Researcher: This site mixes acidic, basic and greasy side chains across helices, strands and loops, so a binder has to satisfy opposite charges while covering nonpolar surface. The target is an RT0821/Lpp0805 family surface protein from Aeromonas, and the binder is a nanobody.

Target sequence: MMRTLIPLLALWLAACANQNQPPLYQEMNEADVRLANQTLQQALQERSKGETLTWSNVENRHFGSITPLRTFRQQSGLYCRDYREDLYIGTRHQTWQDTACRHHSGRWLPLRG

Starting nanobody: EVQLVESGGGLVQPGGSLRLSCVGSGRFFGLSDVGWYRQAPGQEPEFLARIYYDGVTDYADSVKGRFTISRDLAKSTVYLQMDYLKPEDTAVYYCNAHLGYRGIDAWGQGTQVTVSS

Predicted starting complex, target first:
């Protein structure tokens, strides 16, 4: 009985090499980023936990969303929120979580991402 | 990605002025919020000023009226004009760029400002 395992190992290695794609946000254009930034500010200012706000770029059909999560105060009294971002480009979708805190200007600034 | 280089620091007498520059590179620098911070030895970093991507500015109370932040998008540069400098303004000055959507948080290497009589 002869066992030939060589062809199956080669196929598995090739499949792993195709998984190394850059993050989707690197494919956003300037208008996408502006829409996403505006949506972030509005969602964190106005939306309750779990209440998703979306943006859509009609020129390239990219879209995304911000969903606020927990809200908390730091010991300094600084008001912060966790949030989920979703980004859709073509058939691809990626999601991220981050935290932003309200600056004394009233704007929400993400912590280090 | 975003990369930042500060310049314009140096030695200045009390009451003098300096203009710091933060030259940015990278695809979305012009859509970043850019801030200036300083850190004296043994102290926590202090926020000074920020210019948001839409051009709105914001200042810490400690420097309001003496420092002015501005930008030149064509040169990918943000400036901090510092007037009426005092010895307590002595620190390393850093610029920072936040790309609000993606949590990009870039820092320069800093430029030394020394105010002494």

Modeller: All structures and binding outcomes here are computed, with none measured. Numbering runs sequentially along each chain, without an antibody scheme. Substitutions are always in the binder, and each trial is compared with the incumbent, the best design so far.

Researcher: The first trial makes H98->Q and G100->K in CDR3. Does it bind more tightly or more loosely than the start?

Modeller: Far more tightly, by prediction, and it becomes the incumbent. The start has no reliable binding pose. Now K100 forms salt bridges with target E85 and D98 and a hydrogen bond to Y83, while Q98 holds no lasting contact. The lysine plausibly anchors the loop, though the substitutions are not separated.

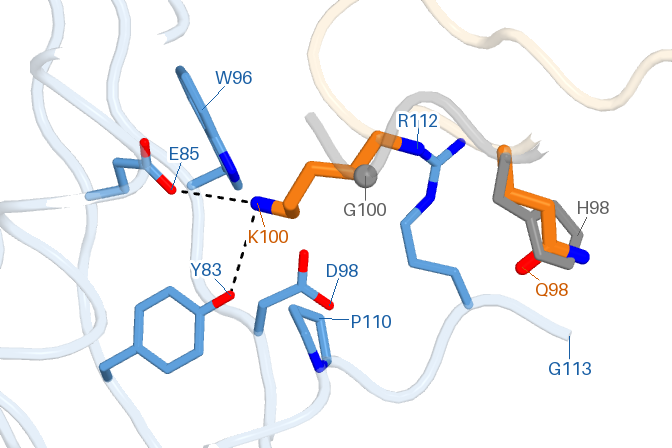
G100->K and H98->Q near target Y83, E85 and D98, with the old binder laid onto the new pose, old side chains gray, new ones orange and target residues blue. In every panel, a dashed line is a polar contact in that particular model; the discussion ignores those that don't recur across predictions.

Researcher: Does L31->R in CDR1, with K100->Q, enhance binding?

Modeller: No, predicted binding falls sharply, and no dependable pose remains. L31 lies against the target helix at E30, V33 and R34, where arginine would bring like charge toward R34. Glutamine cannot keep the lysine's salt bridges. Either could be responsible.

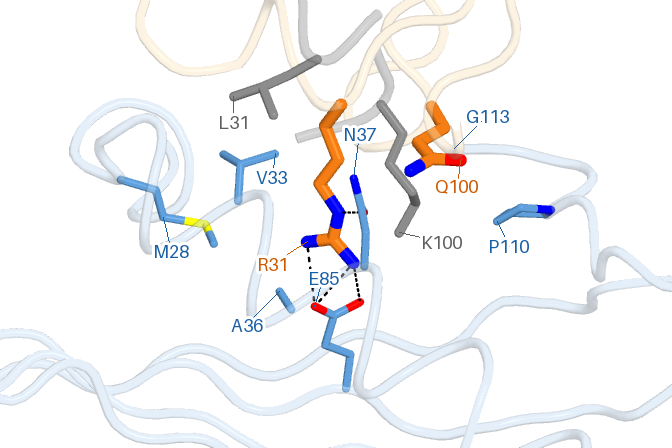
K100->Q and L31->R with target V33, N37 and E85.

Researcher: Do D33->E in CDR1 and R102->Q in CDR3 improve complementarity?

Modeller: No, modelled binding worsens. D33 only grazes target R107, whereas E33 forms a salt bridge with R112. Q102 still rests on target Q26 and hydrogen-bonds to the backbone of M28, but trades the backbone of Q26 for that of Y25. Binder Y101 also leaves target N37. Gaining a salt bridge does not guarantee a better design.

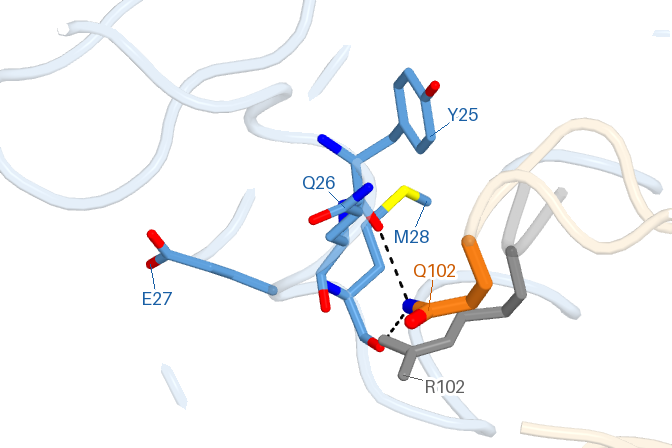
R102->Q beside target Y25, Q26 and M28.

Researcher: Is binding tighter or looser with R27->H in CDR1 and R102->E?

Modeller: Much looser in the prediction, with no settled pose. R27 merely brushes target E30, but R102 hydrogen-bonds to the backbone of Q26 and M28. Glutamate cannot donate such bonds and may be repelled by nearby target E27, although its share of the loss is unknown.

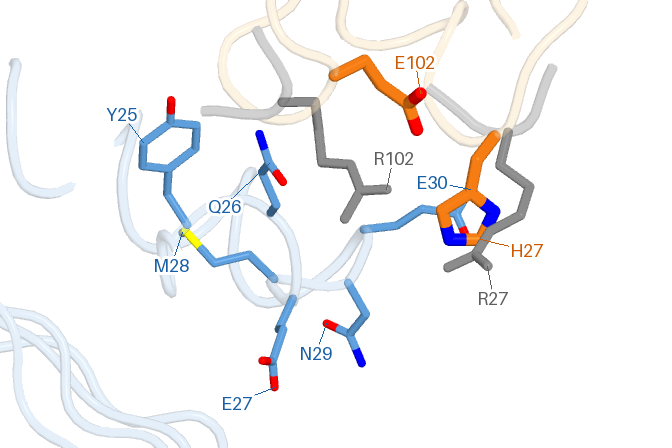
R102->E and R27->H near target Q26, E27, M28 and E30, with the variant laid onto the earlier pose.

Researcher: Do D54->S in CDR2 and G103->Y in CDR3 enhance binding?

Modeller: No, they are predicted to reduce it greatly, leaving the pose uncertain. Serine gives up the salt bridge from D54 to target R107. G103 just reaches target Y25, and a ring there might crowd the interface or restrict the loop.

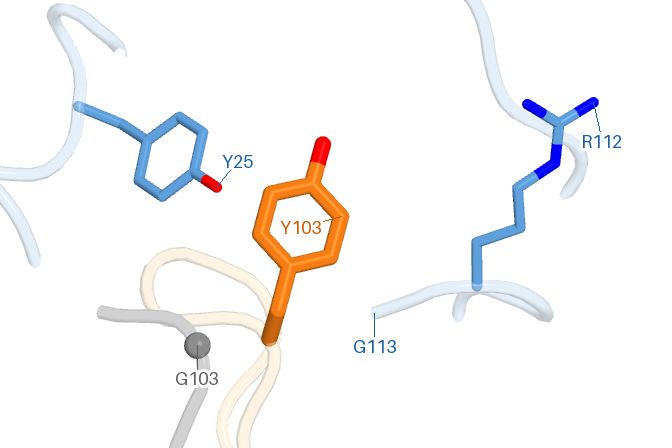
G103->Y near target Y25, R112 and G113.

Researcher: Does K100->E alone improve the fit?

Modeller: No, computed binding worsens. The lysine's salt bridges and its hydrogen bond to target Y83 give way to a negative charge beside target E85 and D98. This single substitution supports the view that the acidic patch favors a positive partner.

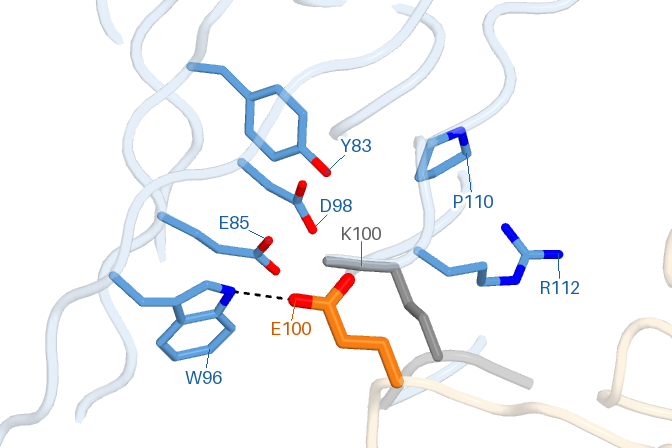
K100->E near target Y83, E85 and D98.

Researcher: Is the variant with V56->S in CDR2 and K100->Y tighter or looser?

Modeller: It is expected to be far looser, and cannot be placed with confidence. Serine offers less nonpolar surface than V56 lays against target R107, and tyrosine has no charge for the acidic patch. Both losses may contribute.

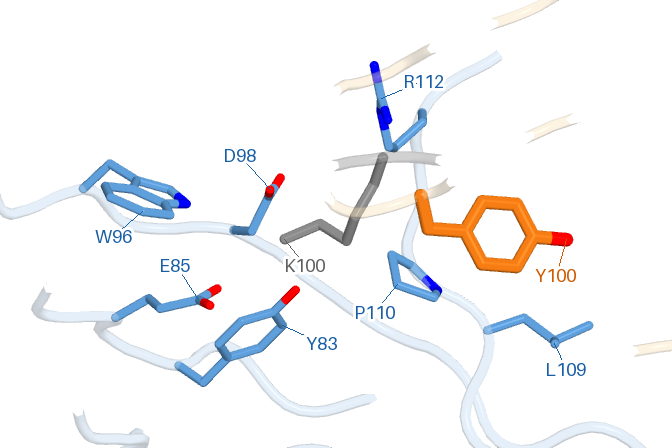
K100->Y near target Y83, E85 and D98, with the variant laid onto the earlier pose.

Researcher: Do Q98->Y and R102->H, both in CDR3, enhance binding?

Modeller: Yes, predicted binding improves, and both carry forward. Y98 lies against target R112, where glutamine has no stable partner; aromatic rings often pair well with arginine. H102 preserves the arginine's contact with target Q26 and the hydrogen bonds to the backbone of Q26 and M28. Binder Y101 gains target Y25 and loses N37. The tyrosine is an appealing explanation, but the gain belongs to the pair.

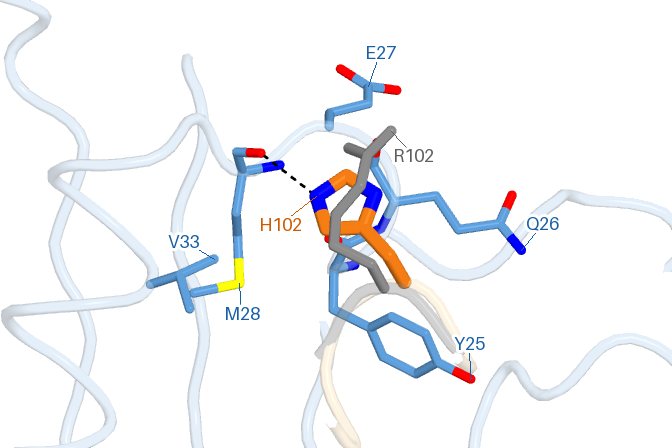
R102->H beside target Y25, Q26 and M28.

Researcher: Do D58->I in CDR2 and Y98->F improve complementarity?

Modeller: No, binding worsens in the model. D58 touches and hydrogen-bonds to target H103, while isoleucine scarcely reaches H103 or L109. Binder Y52 also loses its contact with target R107. F98 still lies against R112, so the visible damage is in CDR2, though the missing tyrosine hydroxyl could matter too.

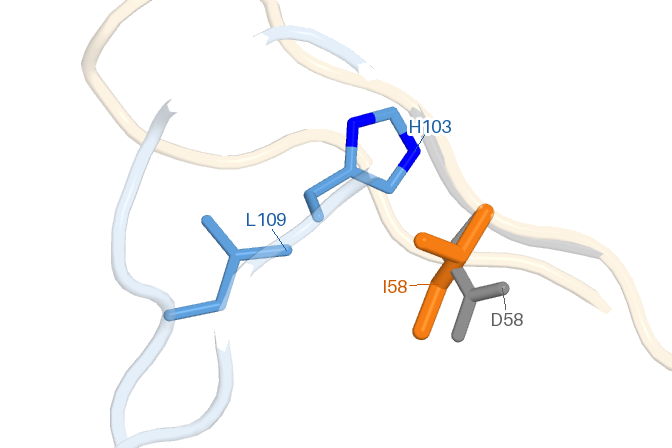
D58->I near target H103 and L109, with the old binder laid onto the new pose.

Researcher: Does H102->G tighten or loosen binding?

Modeller: The prediction is looser. Glycine only skims target Y25, giving up the contact with Q26 and the hydrogen bonds to the target backbone. The histidine side chain appears to help hold this edge of the site.

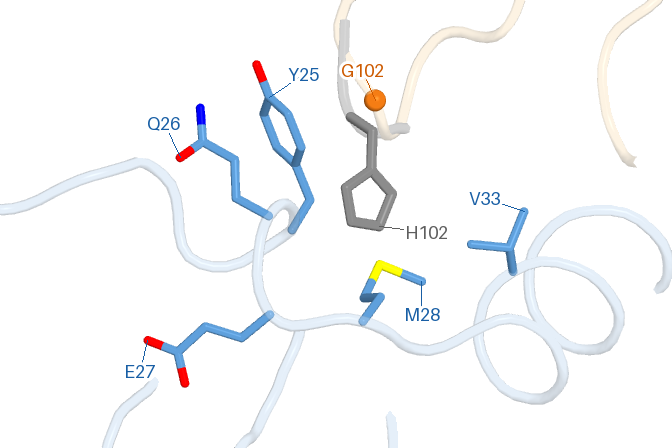
H102->G near target Y25, Q26 and M28.

Researcher: Do Y98->R and Y101->R in CDR3 enhance binding?

Modeller: No, computed binding drops steeply. R98 finds no steady partner, perhaps repelled by target R112. Y101 touches target Y25, M28, V33, A36 and E85, hydrogen-bonding to the last. R101 keeps only Y25 and E85, but makes a salt bridge with E85 and a hydrogen bond to N37.

Elsewhere, binder K100 loses its salt bridge to target D98 and L31 leaves R34, while H102 gains V33 and R50 no longer sits close to R112. This trial cannot apportion the loss.

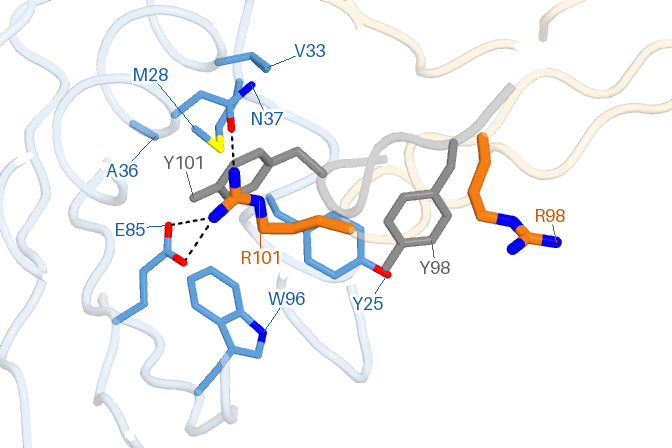
Y101->R and Y98->R with target Y25, M28, N37 and E85.

Researcher: Is the fit improved by L31->W with D105->V in CDR3?

Modeller: No, predicted binding is much worse, with no trustworthy pose. Valine removes the salt bridge from D105 to target R112, and tryptophan may be too bulky for the leucine's place on the helix.

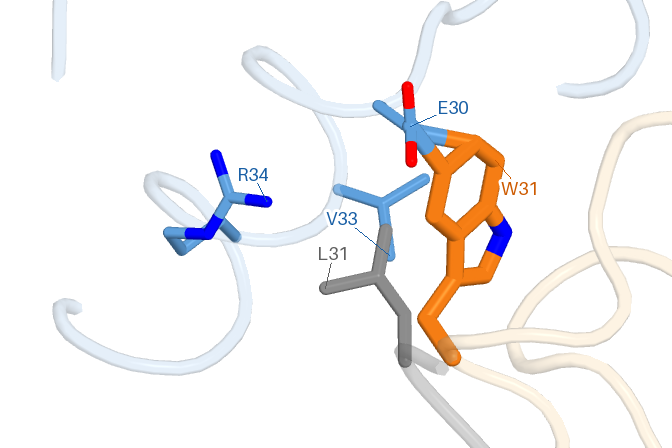
L31->W near target E30, V33 and R34.

Researcher: And is L31->W with N96->D in CDR3 tighter or looser?

Modeller: Looser, as modelled, although a pose survives. W31 touches target E30 and R34 but misses V33. D96 turns the asparagine's hydrogen bond to target R112 into a salt bridge. Since tryptophan can be accommodated here, suspicion for the previous trial's lost pose shifts toward D105->V.

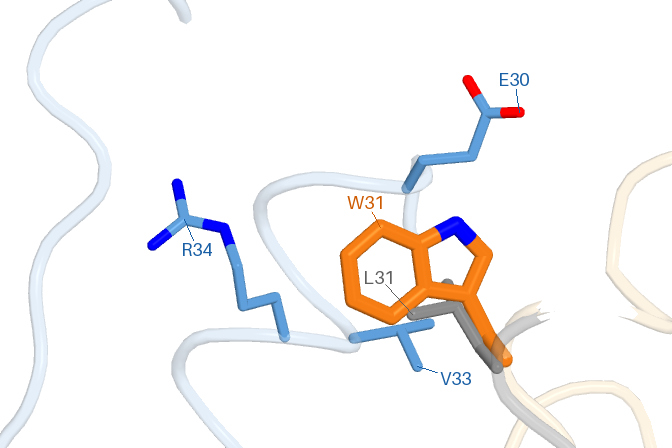
L31->W beside target E30, V33 and R34.

Researcher: Does Y98->I enhance binding?

Modeller: No, it reduces predicted binding. Isoleucine hardly reaches target R112, and binder D58 stops resting against target H103. A greasy side chain seems insufficient here, probably because it lacks the ring's reach and flat face.

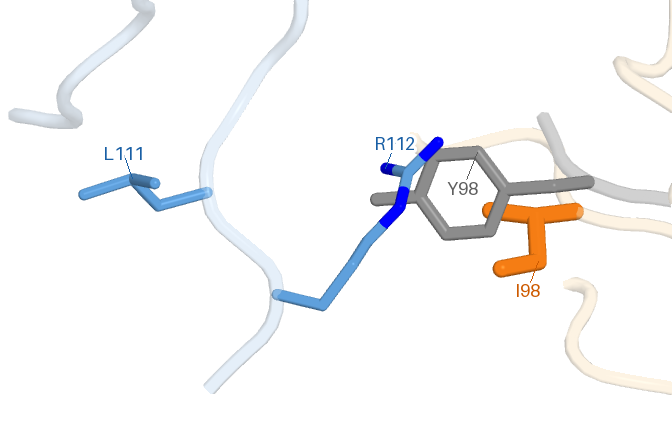
Y98->I near target L111 and R112.

Researcher: Does K100->F improve complementarity?

Modeller: No, expected binding worsens. Phenylalanine settles against target Y25 and W96, and binder Y101 also gains W96, but the lysine's salt bridges and hydrogen bond disappear. In CDR2, Y52 loses target R107 and D58 loses H103. The added aromatic contact apparently cannot repay those losses.

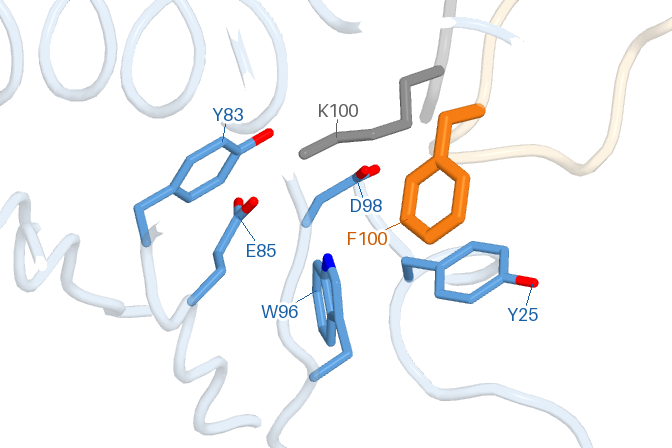
K100->F among target Y25, E85, W96 and D98.

Researcher: Is Y101->R on its own tighter or looser?

Modeller: Far tighter, according to the prediction, and it joins the incumbent. Arginine keeps the tyrosine's contacts with target Y25, M28, A36 and E85, and exchanges V33 for W96. The hydrogen bond to E85 becomes a salt bridge, and a new one forms to N37. Its long chain and charged tip seem to suit a partly nonpolar, partly acidic pocket.

Binder R27 gains a hydrogen bond to the backbone of target M28, the L31 backbone bonds to N37, and D33 meets L109. Binder D58 leaves target H103, and L99 leaves V33. The result points to Y98->R as the liability in the earlier double-arginine trial.

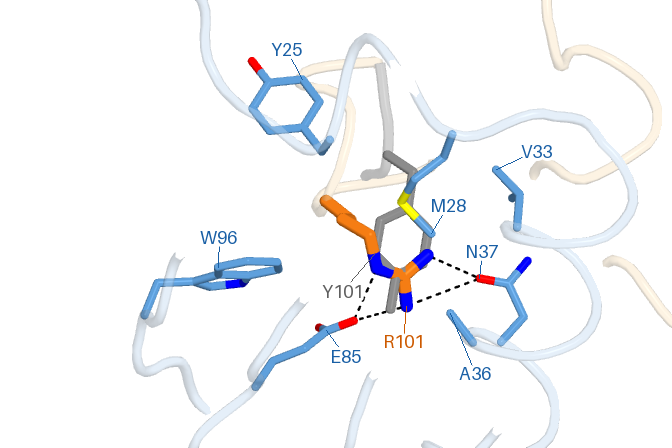
Y101->R among target Y25, M28, N37, E85 and W96.

Researcher: Do Y53->P in CDR2 and D105->S enhance binding?

Modeller: No, modelled binding falls greatly and the pose becomes unreliable. Y53 covers target N37, Q38 and Q41 and hydrogen-bonds to the backbone of the first two. Proline has neither that reach nor a hydrogen-bond donor, and serine forfeits the salt bridge to target R112. Either loss could be decisive.

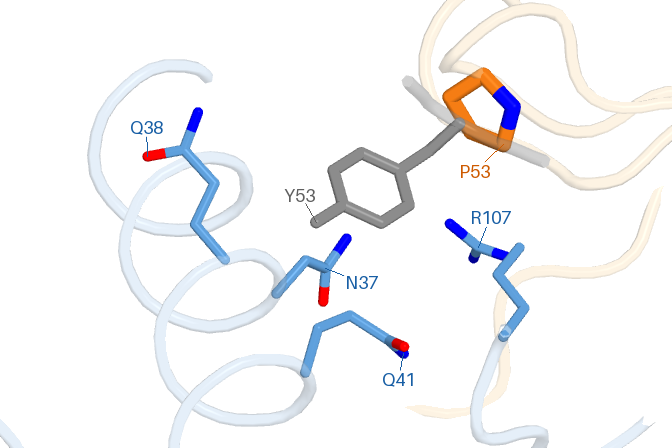
Y53->P near target N37, Q38 and Q41.

Researcher: Do R50->Y in CDR2 and H102->Y improve the fit?

Modeller: No, predicted binding is far worse. Y50 keeps target L109 and replaces like-charge proximity to R112 with a hydrogen bond. H102 by now rests on target Y25, M28 and V33; tyrosine keeps these and adds Q26 and a bond to the M28 backbone. However, binder L31 and Y53 lose hydrogen bonds to target N37, and D33 leaves L109. The larger rings may displace the binder, but the contacts do not readily explain so large a drop.

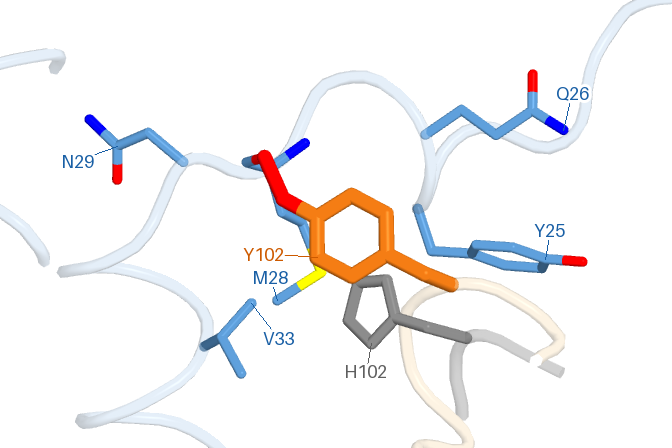
H102->Y beside target Y25, Q26, M28 and V33.

Researcher: Which design is best overall?

Modeller: The one carrying H98->Y, G100->K, Y101->R and R102->H relative to the start. It is predicted to bind far better, with a confidently modelled interface.

Final nanobody: EVQLVESGGGLVQPGGSLRLSCVGSGRFFGLSDVGWYRQAPGQEPEFLARIYYDGVTDYADSVKGRFTISRDLAKSTVYLQMDYLKPEDTAVYYCNAYLKRHGIDAWGQGTQVTVSS

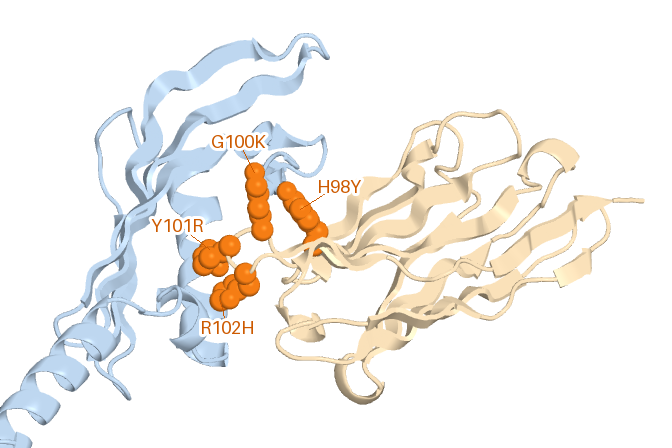
The whole final complex, with the target pale blue, the binder pale orange and side chains that differ from the start as orange spheres.

Researcher: What does this target want from a binder?

Modeller: The predictions favor long, positive side chains at binder positions 100 and 101. In the final model, K100 pairs with target D98, and R101 pairs with E85 while lying against Y25, M28 and W96. Position 98 favors tyrosine, which covers target L109, P110 and R112 and hydrogen-bonds to the backbone there. Histidine at 102 fits against target Y25, M28 and V33.

The supporting positions are less certain, because they change only in pairs. The favored design keeps acidic D54 and D105 opposite target R107 and R112, L31 and Y53 along the helix, and polar D58, now bonded to target S105.

The predictions argue against acidic or aromatic replacements at binder position 100, isoleucine or arginine at 98, and glycine at 102. They also caution against adding bulk or salt bridges at the expense of contacts elsewhere in the interface.